Designing a minibinder against an HNH endonuclease

The target is an HNH endonuclease from Alphaproteobacteria, possibly a single domain of the full protein.

Target sequence: MPIRAENRWLYPIDWQQLSGTIRFERAGRRCEQCRRPHLRRVAHLGDGRWWDAEASCWRSDQGKRVSMKAGFTLASVRMTYVVLACAHLDHDPGNSASNNLRALCQRCHMIHDAAEHRWQRWWNAFRLRALRDLYEDPRITRQRDAAS

Starting binder, a 73-residue helical miniprotein: SSLEEKYMKKIRKIMKKIEKTKDEDEKEELAHRAISVFVTFLNKLQANGASPEELRRKEAEFKELYQKVEEDQ

This is the structural model for those sequences.
């Protein structure tokens, strides 16, 4: 995922090396959530389950081996290309501590970001309601600009 | 190419076996083998410089082969 220009100053100078260390050394070129392999095409079912050809097993969206149910069909199989990116667990690009970084494939990264997007939508709605109730408090107005 | 001939021959063999077998456990094992062979083939094509369009075309060919086997069941 590309770094937004307004956030670039929050990333360490060695971000590419740090990201590479997380993705390739710690994670071993596999997503740290679902274990999908970096720079490989994989077969998947669209619900998070995917075929790990190296281990000869299906894996869940949590990377655990799963048994397939009767009724599996090749017609339901889709293909995707896997790329790992380094995600900030707390969504703060200024926090590059290694325990705050996770190597995620596109799917897991999108799910991670979707939770943050829901929070931000809720926060914006809450601010508008709270602003109507607390419009006499200038501290709330100033903090709104910092939170966007 | 000889890469395509090698892998597509393997895949067609597996599809014929799926069509003939009545054992659901064997069908599942053969399906997993076909997926693995095809994924390996796509990754080798990509490493050799195949375009996204060529890769999509091969995916469509794989699906057509399987749909034909399903229709014969």
């Amino acid at each position: 995922m590309p770094i937004r220009a307004e956030n670039r100053w929050l990333y360490p100078i060695d971000w590419q090396q740090l990201s590479g260390t997380i993705r390739f050394e710690r994670a071993g070129r596999r997503c740290e959530q679902c274990r999908r392999p970096h720079l490989r095409r994989v077969a998947h079912l669209g619900d998070g389950r995917w075929w790990d050809a190296e281990a000869s097993c299906w894996r869940s969206d949590q990377g655990k081996r799963v048994s397939m149910k009767a009724g599996f069909t090749l017609a339901s199989v889709r293909m995707t290309y896997v790329v790992l990116a380094c995600a900030h667990l707390d969504h703060d690009p200024g926090n590059s501590a290694s325990n705050n970084l996770r190597a995620l494939c596109q799917r897991c990264h999108m799910i991670h970001d979707a939770a943050e997007h829901r929070w931000q939508r809720w926060w914006n709605a809450f601010r508008l309601r709270a602003l109507r109730d607390l419009y006499e408090d200038p501290r709330i107005t100033r903090q709104r600009d910092a939170a966007s | 190419s000889s890469l395509e001939e090698k892998y597509m021959k393997k895949i067609r063999k597996i599809m014929k076996k799926i069509e003939k077998t009545k054992d659901e456990d064997e069908k599942e094992e053969l399906a997993h083998r076909a997926i693995s062979v095809f994924v390996t083939f796509l990754n080798k094509l990509q490493a050799n410089g195949a375009s996204p369009e060529e890769l999509r075309r091969k995916e469509a060919e794989f699906k057509e082969l399987y749909q034909k086997v399903e229709e014969d069941q």

The target's site is built largely from strands, which present the aromatic Trp51, Trp58 and Tyr81, the hydrophobic Met79 and the positively charged Arg41. Nearby, a loop carries Met68, Lys69 and Phe72, leading into a short helix with Leu74 and Ala75. The binder meets this surface mainly with its second and third helices.

All structures and binding outcomes here are computed predictions, not laboratory measurements. Each trial edits the binder and is compared with the incumbent, the best design up to that point.

Trial 1. H32F + E59L is predicted to diminish binding sharply. In the starting binder, His32 on helix 2 rests against target Trp51, Trp58 and Phe72 and hydrogen-bonds to Trp58, while Glu59 on helix 3 lies against target Met79. Both edits trade a polar group for hydrocarbon, and phenylalanine cannot make that hydrogen bond. The variant has no reliable placement on the target, and the blame cannot be divided. The starting design stays.

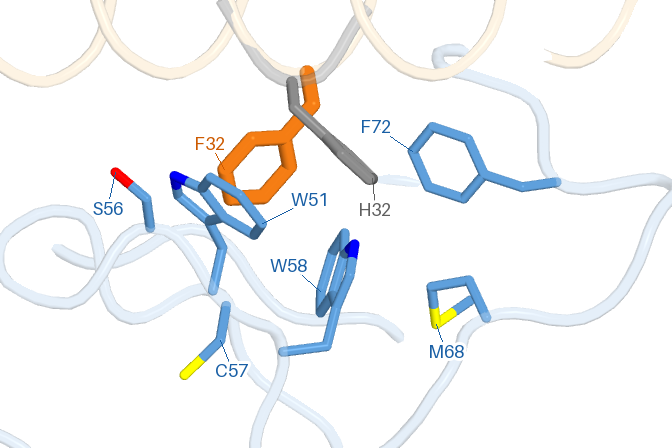
H32F, overlaid on the incumbent's pose near target Trp51, Trp58 and Phe72, with the old side chain gray, the new one orange and target residues blue. The close-ups each come from a single predicted structure, whose polar contacts are dashed; the text follows the consensus of the predictions, so the two can differ.

Trial 2. With S36H + Y66L, predicted binding is stronger. On binder helix 2, Ser36 hydrogen-bonds to target Trp51, whereas His36 lays its ring against it. On helix 3, Tyr66 touches target Leu74 and Ala75 and bonds to the Leu74 backbone; Leu66 instead nestles against Leu74 and Val77. Binder Asp25 also gains a salt bridge to target Lys69, while Met15 and Ala31 leave Leu74. Better nonpolar fit may outweigh the lost hydrogen bonds, though neither edit can be credited alone. Both enter the incumbent.

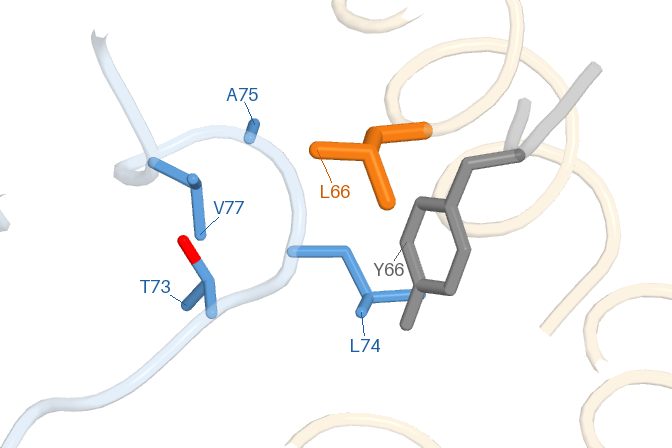
Y66L beside target Leu74, Ala75 and Val77.

Trial 3. L55E is predicted to be very harmful. Binder Leu55, on helix 3, lies against target Arg41. Glutamate might seem a natural partner for arginine, yet the variant finds no dependable binding position. Arginine also has a hydrocarbon stem that leucine can cover, and a charge here may be poorly placed to repay the cost of shedding water. Leu55 is retained.

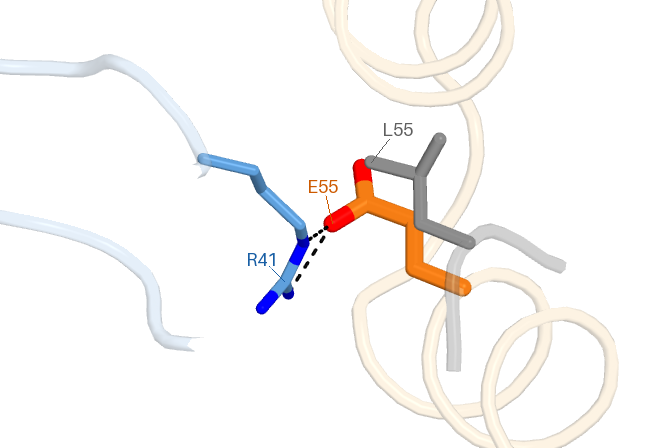
L55E next to target Arg41.

Trial 4. L55Q + L66N is predicted to be harmless, with no clear gain. Binder Gln55 keeps leucine's contact with target Arg41 and adds a hydrogen bond. Asn66 gives up target Val77 but still touches Leu74 and bonds to its backbone, while binder Glu70 loses its own bond there. Gains and losses may cancel. Glutamine resembles glutamate in shape, which suggests that charge was the difficulty in trial 3. The incumbent is unchanged.

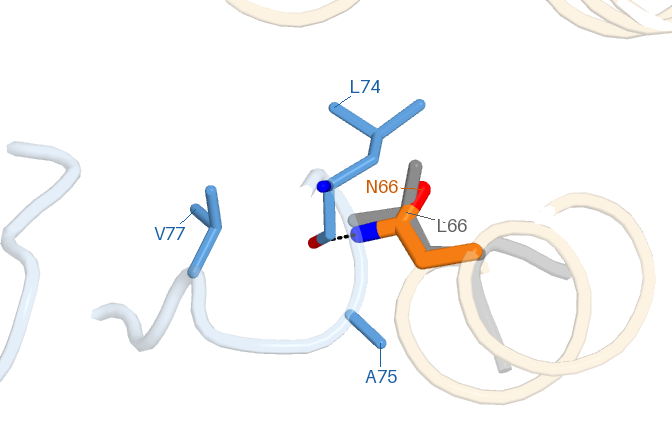
L66N with target Leu74, Ala75 and Val77.

Trial 5. Predicted binding is much weaker with N43L + E59R. Binder Asn43, on helix 2, hydrogen-bonds to the backbone of target Arg41, and Glu59 now forms a salt bridge with that arginine as well as touching Met79. Leucine cannot supply the hydrogen bond, and Arg59 would put positive charge beside positive charge. Either could explain why no convincing complex emerges. Both edits are dropped.

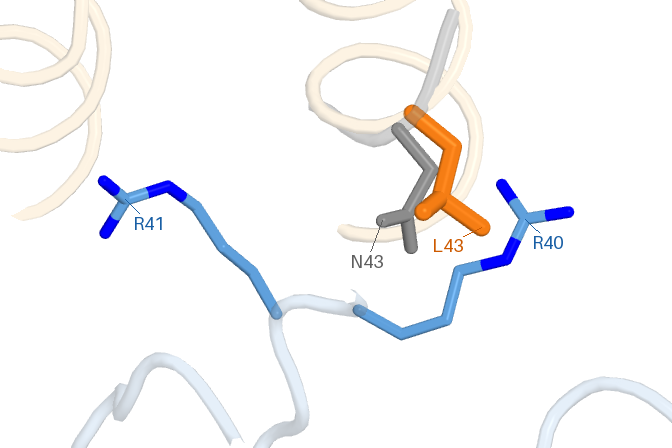
N43L, overlaid on the incumbent's pose, near target Arg40 and Arg41.

Trial 6. E28K is predicted to boost binding greatly. Binder Glu28, on helix 2, touches target Met68 and Lys69 and forms a salt bridge with the latter. Lys28 instead hydrogen-bonds to the Lys69 backbone and lies along Lys69 and Phe72. Binder Glu29 becomes the salt-bridge partner of Lys69, while Asp25 loses its bridge. The charge reversal may be accommodated because a neighboring acid takes over, although the contacts hardly explain so large a gain. Lys28 joins the incumbent.

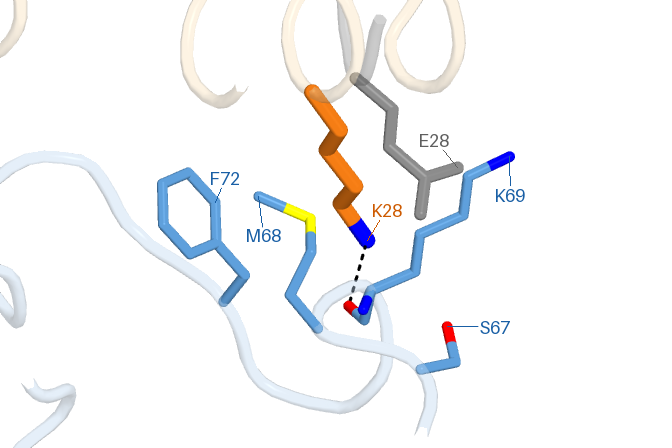
E28K beside target Met68, Lys69 and Phe72.

Trial 7. V39E + P52D is predicted to diminish binding severely. Binder Val39, in helix 2, sits against target Trp51, whereas Pro52 in helix 3 only grazes target Arg41. The variant cannot be placed with confidence. Burying a carboxylate against tryptophan is a plausible cause, but replacing proline could also disturb the start of the helix. Neither edit is kept.

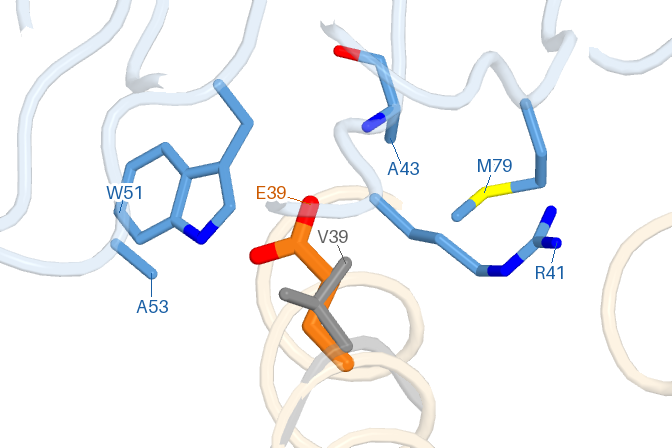
V39E, overlaid on the incumbent's pose, among target Arg41, Trp51 and Met79.

Trial 8. For V39H + R56K, predicted binding is far weaker. Histidine puts a larger, polar ring where binder Val39 meets target Trp51. On helix 3, Lys56 preserves the positive charge that Arg56 holds near target Arg41. No reliable complex results. Since the second edit is conservative, suspicion falls on position 39, though neither edit is tested alone. The incumbent stands.

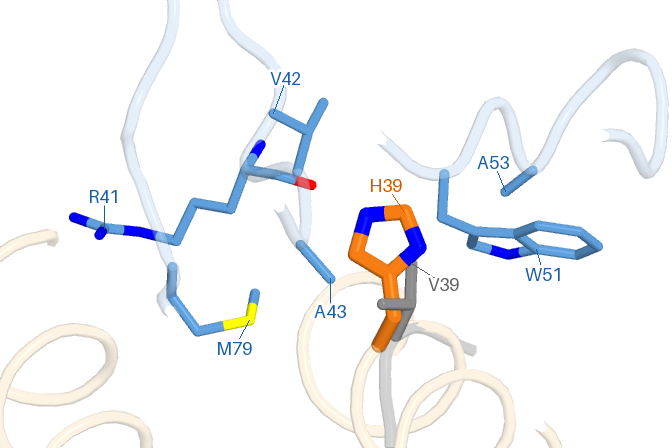
V39H, overlaid on the incumbent's pose, with target Ala43, Trp51 and Met79.

Trial 9. E59M is predicted to be highly harmful. Binder Glu59 lies against target Arg41 and Met79 and pairs its charge with the arginine. Methionine offers similar reach and could suit Met79, but it cannot form a salt bridge, and the variant has no well-defined position on the target. This single edit suggests that the carboxylate matters. Glu59 stays.

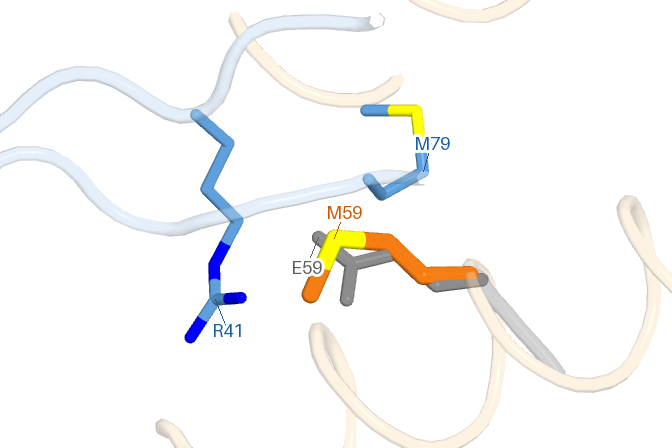
E59M near target Arg41 and Met79.

Trial 10. E29I + L66F makes predicted binding much weaker. On binder helix 2, Glu29 forms a salt bridge with target Lys69, whereas Ile29 has no lasting contact. Phe66 keeps target Leu74 but loses the Val77 contact that leucine makes. Binder Lys28 also leaves target Phe72, and new contacts elsewhere, including Val39 with target Met79, do not compensate. The lost charge pair, the bulkier ring or both may be responsible. The pair is discarded.

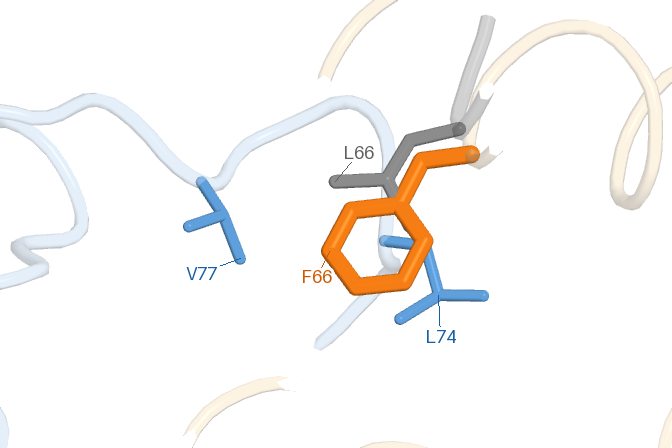
L66F beside target Leu74 and Val77.

Trial 11. R56Y leaves predicted binding about the same. Binder Arg56 sits close to the like-charged target Arg41, while Tyr56 makes no persistent contact. The salt bridge from binder Glu29 to target Lys69 also disappears. Perhaps the repulsion is mild, or its relief offsets that loss. The incumbent keeps Arg56.

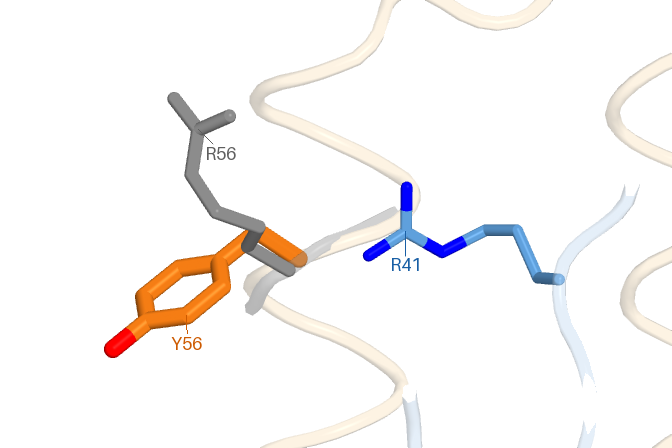
R56Y near target Arg41.

Trial 12. H32F + Q46L is predicted to diminish binding. Binder His32 touches target Trp51 and hydrogen-bonds to Trp58; Phe32 loses both interactions and lies against Trp58, Met68 and Phe72. Farther along helix 2, Gln46 bonds to the backbone of target Leu39, whereas Leu46 simply rests on Tyr81. Binder Lys28 and Glu29 also lose interactions with target Lys69. The new nonpolar contacts apparently do not repay the lost polar ones. Neither edit goes forward.

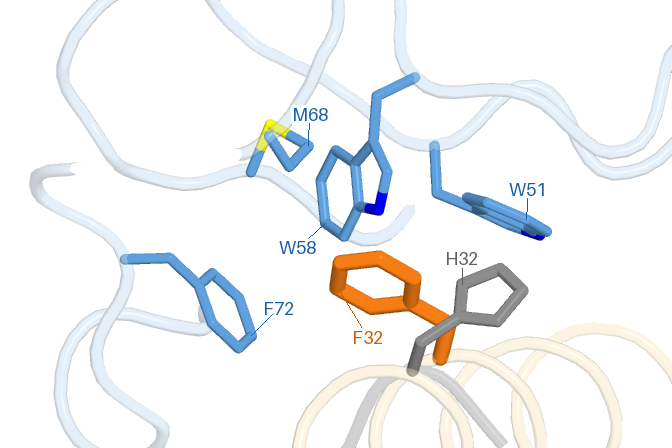
H32F among target Trp51, Trp58, Met68 and Phe72.

Trial 13. With Q46D + L66M, predicted binding is far weaker. Binder Asp46 is shorter than glutamine and lacks its hydrogen-bond donor, so it loses the backbone of target Leu39 and only brushes Tyr81. Met66 holds target Leu74 but not Val77, and binder Ile35 leaves target Trp51. Asn66 also lacked Val77 in the harmless trial 4, which points tentatively to position 46. The incumbent holds.

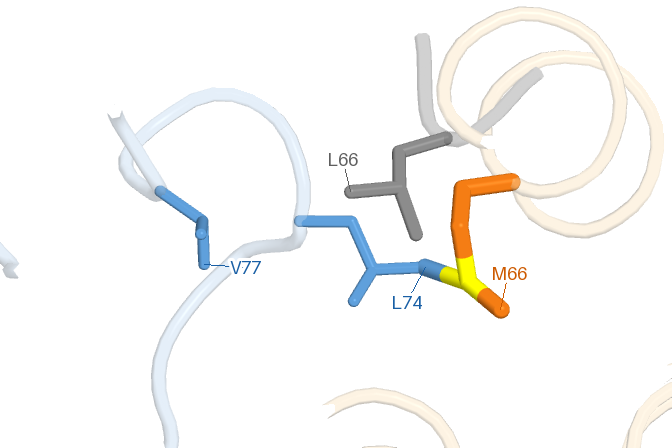
L66M with target Leu74 and Val77.

Trial 14. H32N + V69A is predicted to be harmless but no improvement. Binder Asn32 reproduces histidine's contact with target Trp51 and its hydrogen bond to Trp58, so an amide can evidently fill this role. On helix 3, shortening binder Val69 to alanine nearly removes its contact with target Leu74. Binder Asp25 replaces Glu29 opposite target Lys69. The edits may each be neutral or may offset one another, and they are not adopted.

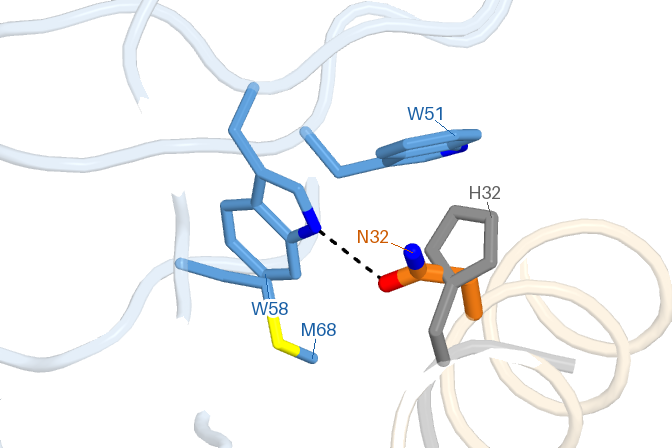
H32N beside target Trp51, Trp58 and Met68.

Trial 15. Q46F is predicted to be very harmful. Phenylalanine cannot replace the hydrogen bond from binder Gln46 to the backbone of target Leu39, and the variant settles into no trustworthy arrangement. Leucine and aspartate, each tried with another edit, also lost this bond and fared poorly. The position seems to need a hydrogen-bond donor with enough reach, so Gln46 remains.

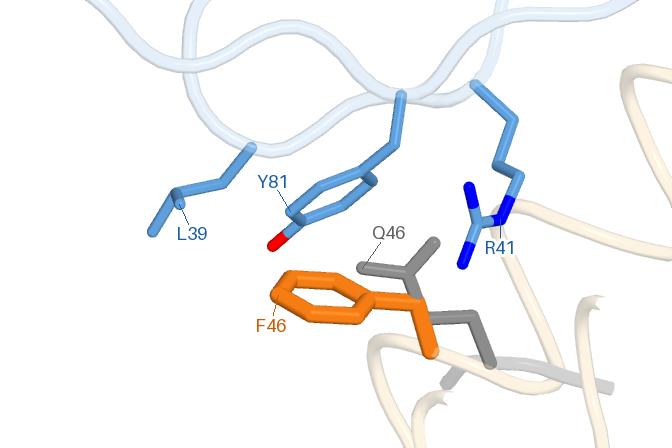
Q46F near target Leu39, Arg41 and Tyr81.

Trial 16. K28E + H32N is predicted to boost binding. Binder Glu28 gives up lysine's backbone bond and its contact with target Phe72, but regains Met68 and the salt bridge to Lys69. Asn32 keeps target Trp51 and the bond to Trp58, and adds Met68. Binder Asp25 again replaces Glu29 at target Lys69, and His36 gains a hydrogen bond to Trp51. Although this reverses trial 6, the variant differs from the trial 2 design only by H32N, suggesting that asparagine helps when Glu28 is present. Both edits are carried forward.

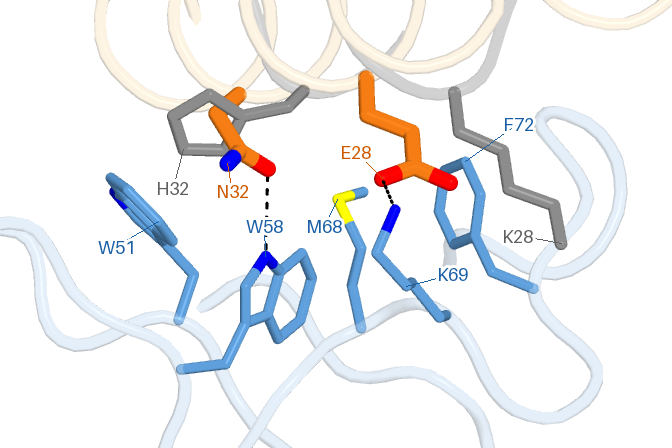
K28E + H32N with target Trp51, Trp58, Met68, Lys69 and Phe72.

Trial 17. Predicted binding is much weaker with E59L. Binder Glu59 still forms a salt bridge with target Arg41 and touches Met79. Leucine could offer only the nonpolar contact, and no reliable complex is found. As with methionine in trial 9, loss of the acid is the likely cause. The incumbent keeps Glu59.

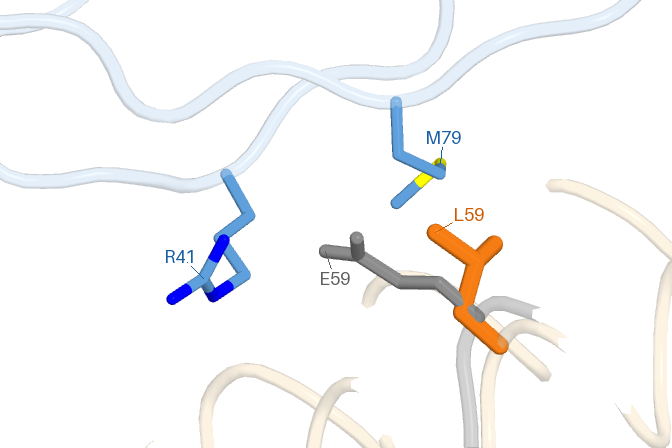
E59L near target Arg41 and Met79.

The best design overall comes from trial 16. It differs from the start by H32N + S36H + Y66L, its interface is modelled with confidence, and its predicted binding is far stronger.

Final sequence: SSLEEKYMKKIRKIMKKIEKTKDEDEKEELANRAIHVFVTFLNKLQANGASPEELRRKEAEFKELLQKVEEDQ

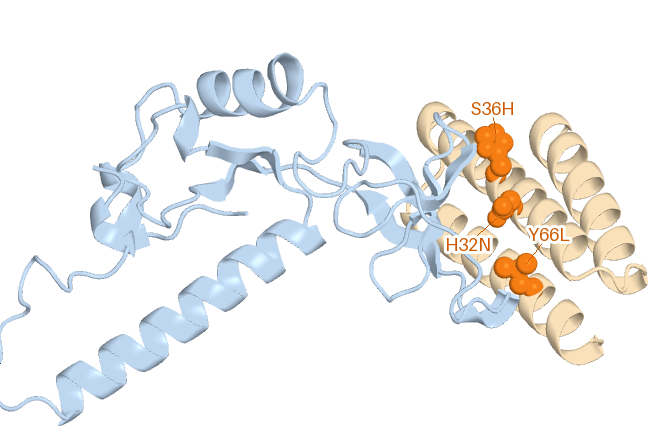
The whole final complex, with the target pale blue, the binder pale orange and side chains that differ from the start as orange spheres.

Around target Arg41, the predictions favor glutamate at binder position 59 for the salt bridge, and glutamine at 46 to reach the backbone of target Leu39. Single edits support both choices. Binder position 55 suits an uncharged side chain, leucine or possibly glutamine, while Asn43 bonds to the Arg41 backbone.

At target Trp51 and Trp58, they favor a hydrogen-bonding residue at binder 32, preferably asparagine alongside Glu28, with histidine at 36. Nonpolar binder Ile35, Phe38, Val39 and Leu42 cover the surface from these tryptophans to target Met79. Binder Leu66 fits target Leu74 and Val77, though its contribution is never isolated. Target Lys69 pairs with nearby acids, here binder Asp25 and Glu28, but Lys28 is strongly favored when position 32 is histidine.

The predictions argue against hydrophobic replacements for binder Glu59, phenylalanine at 46 and glutamate at 55. On the less certain evidence of paired edits, they also disfavor phenylalanine at 32, leucine at 43, charged or bulky polar residues at 39, and phenylalanine or methionine at 66.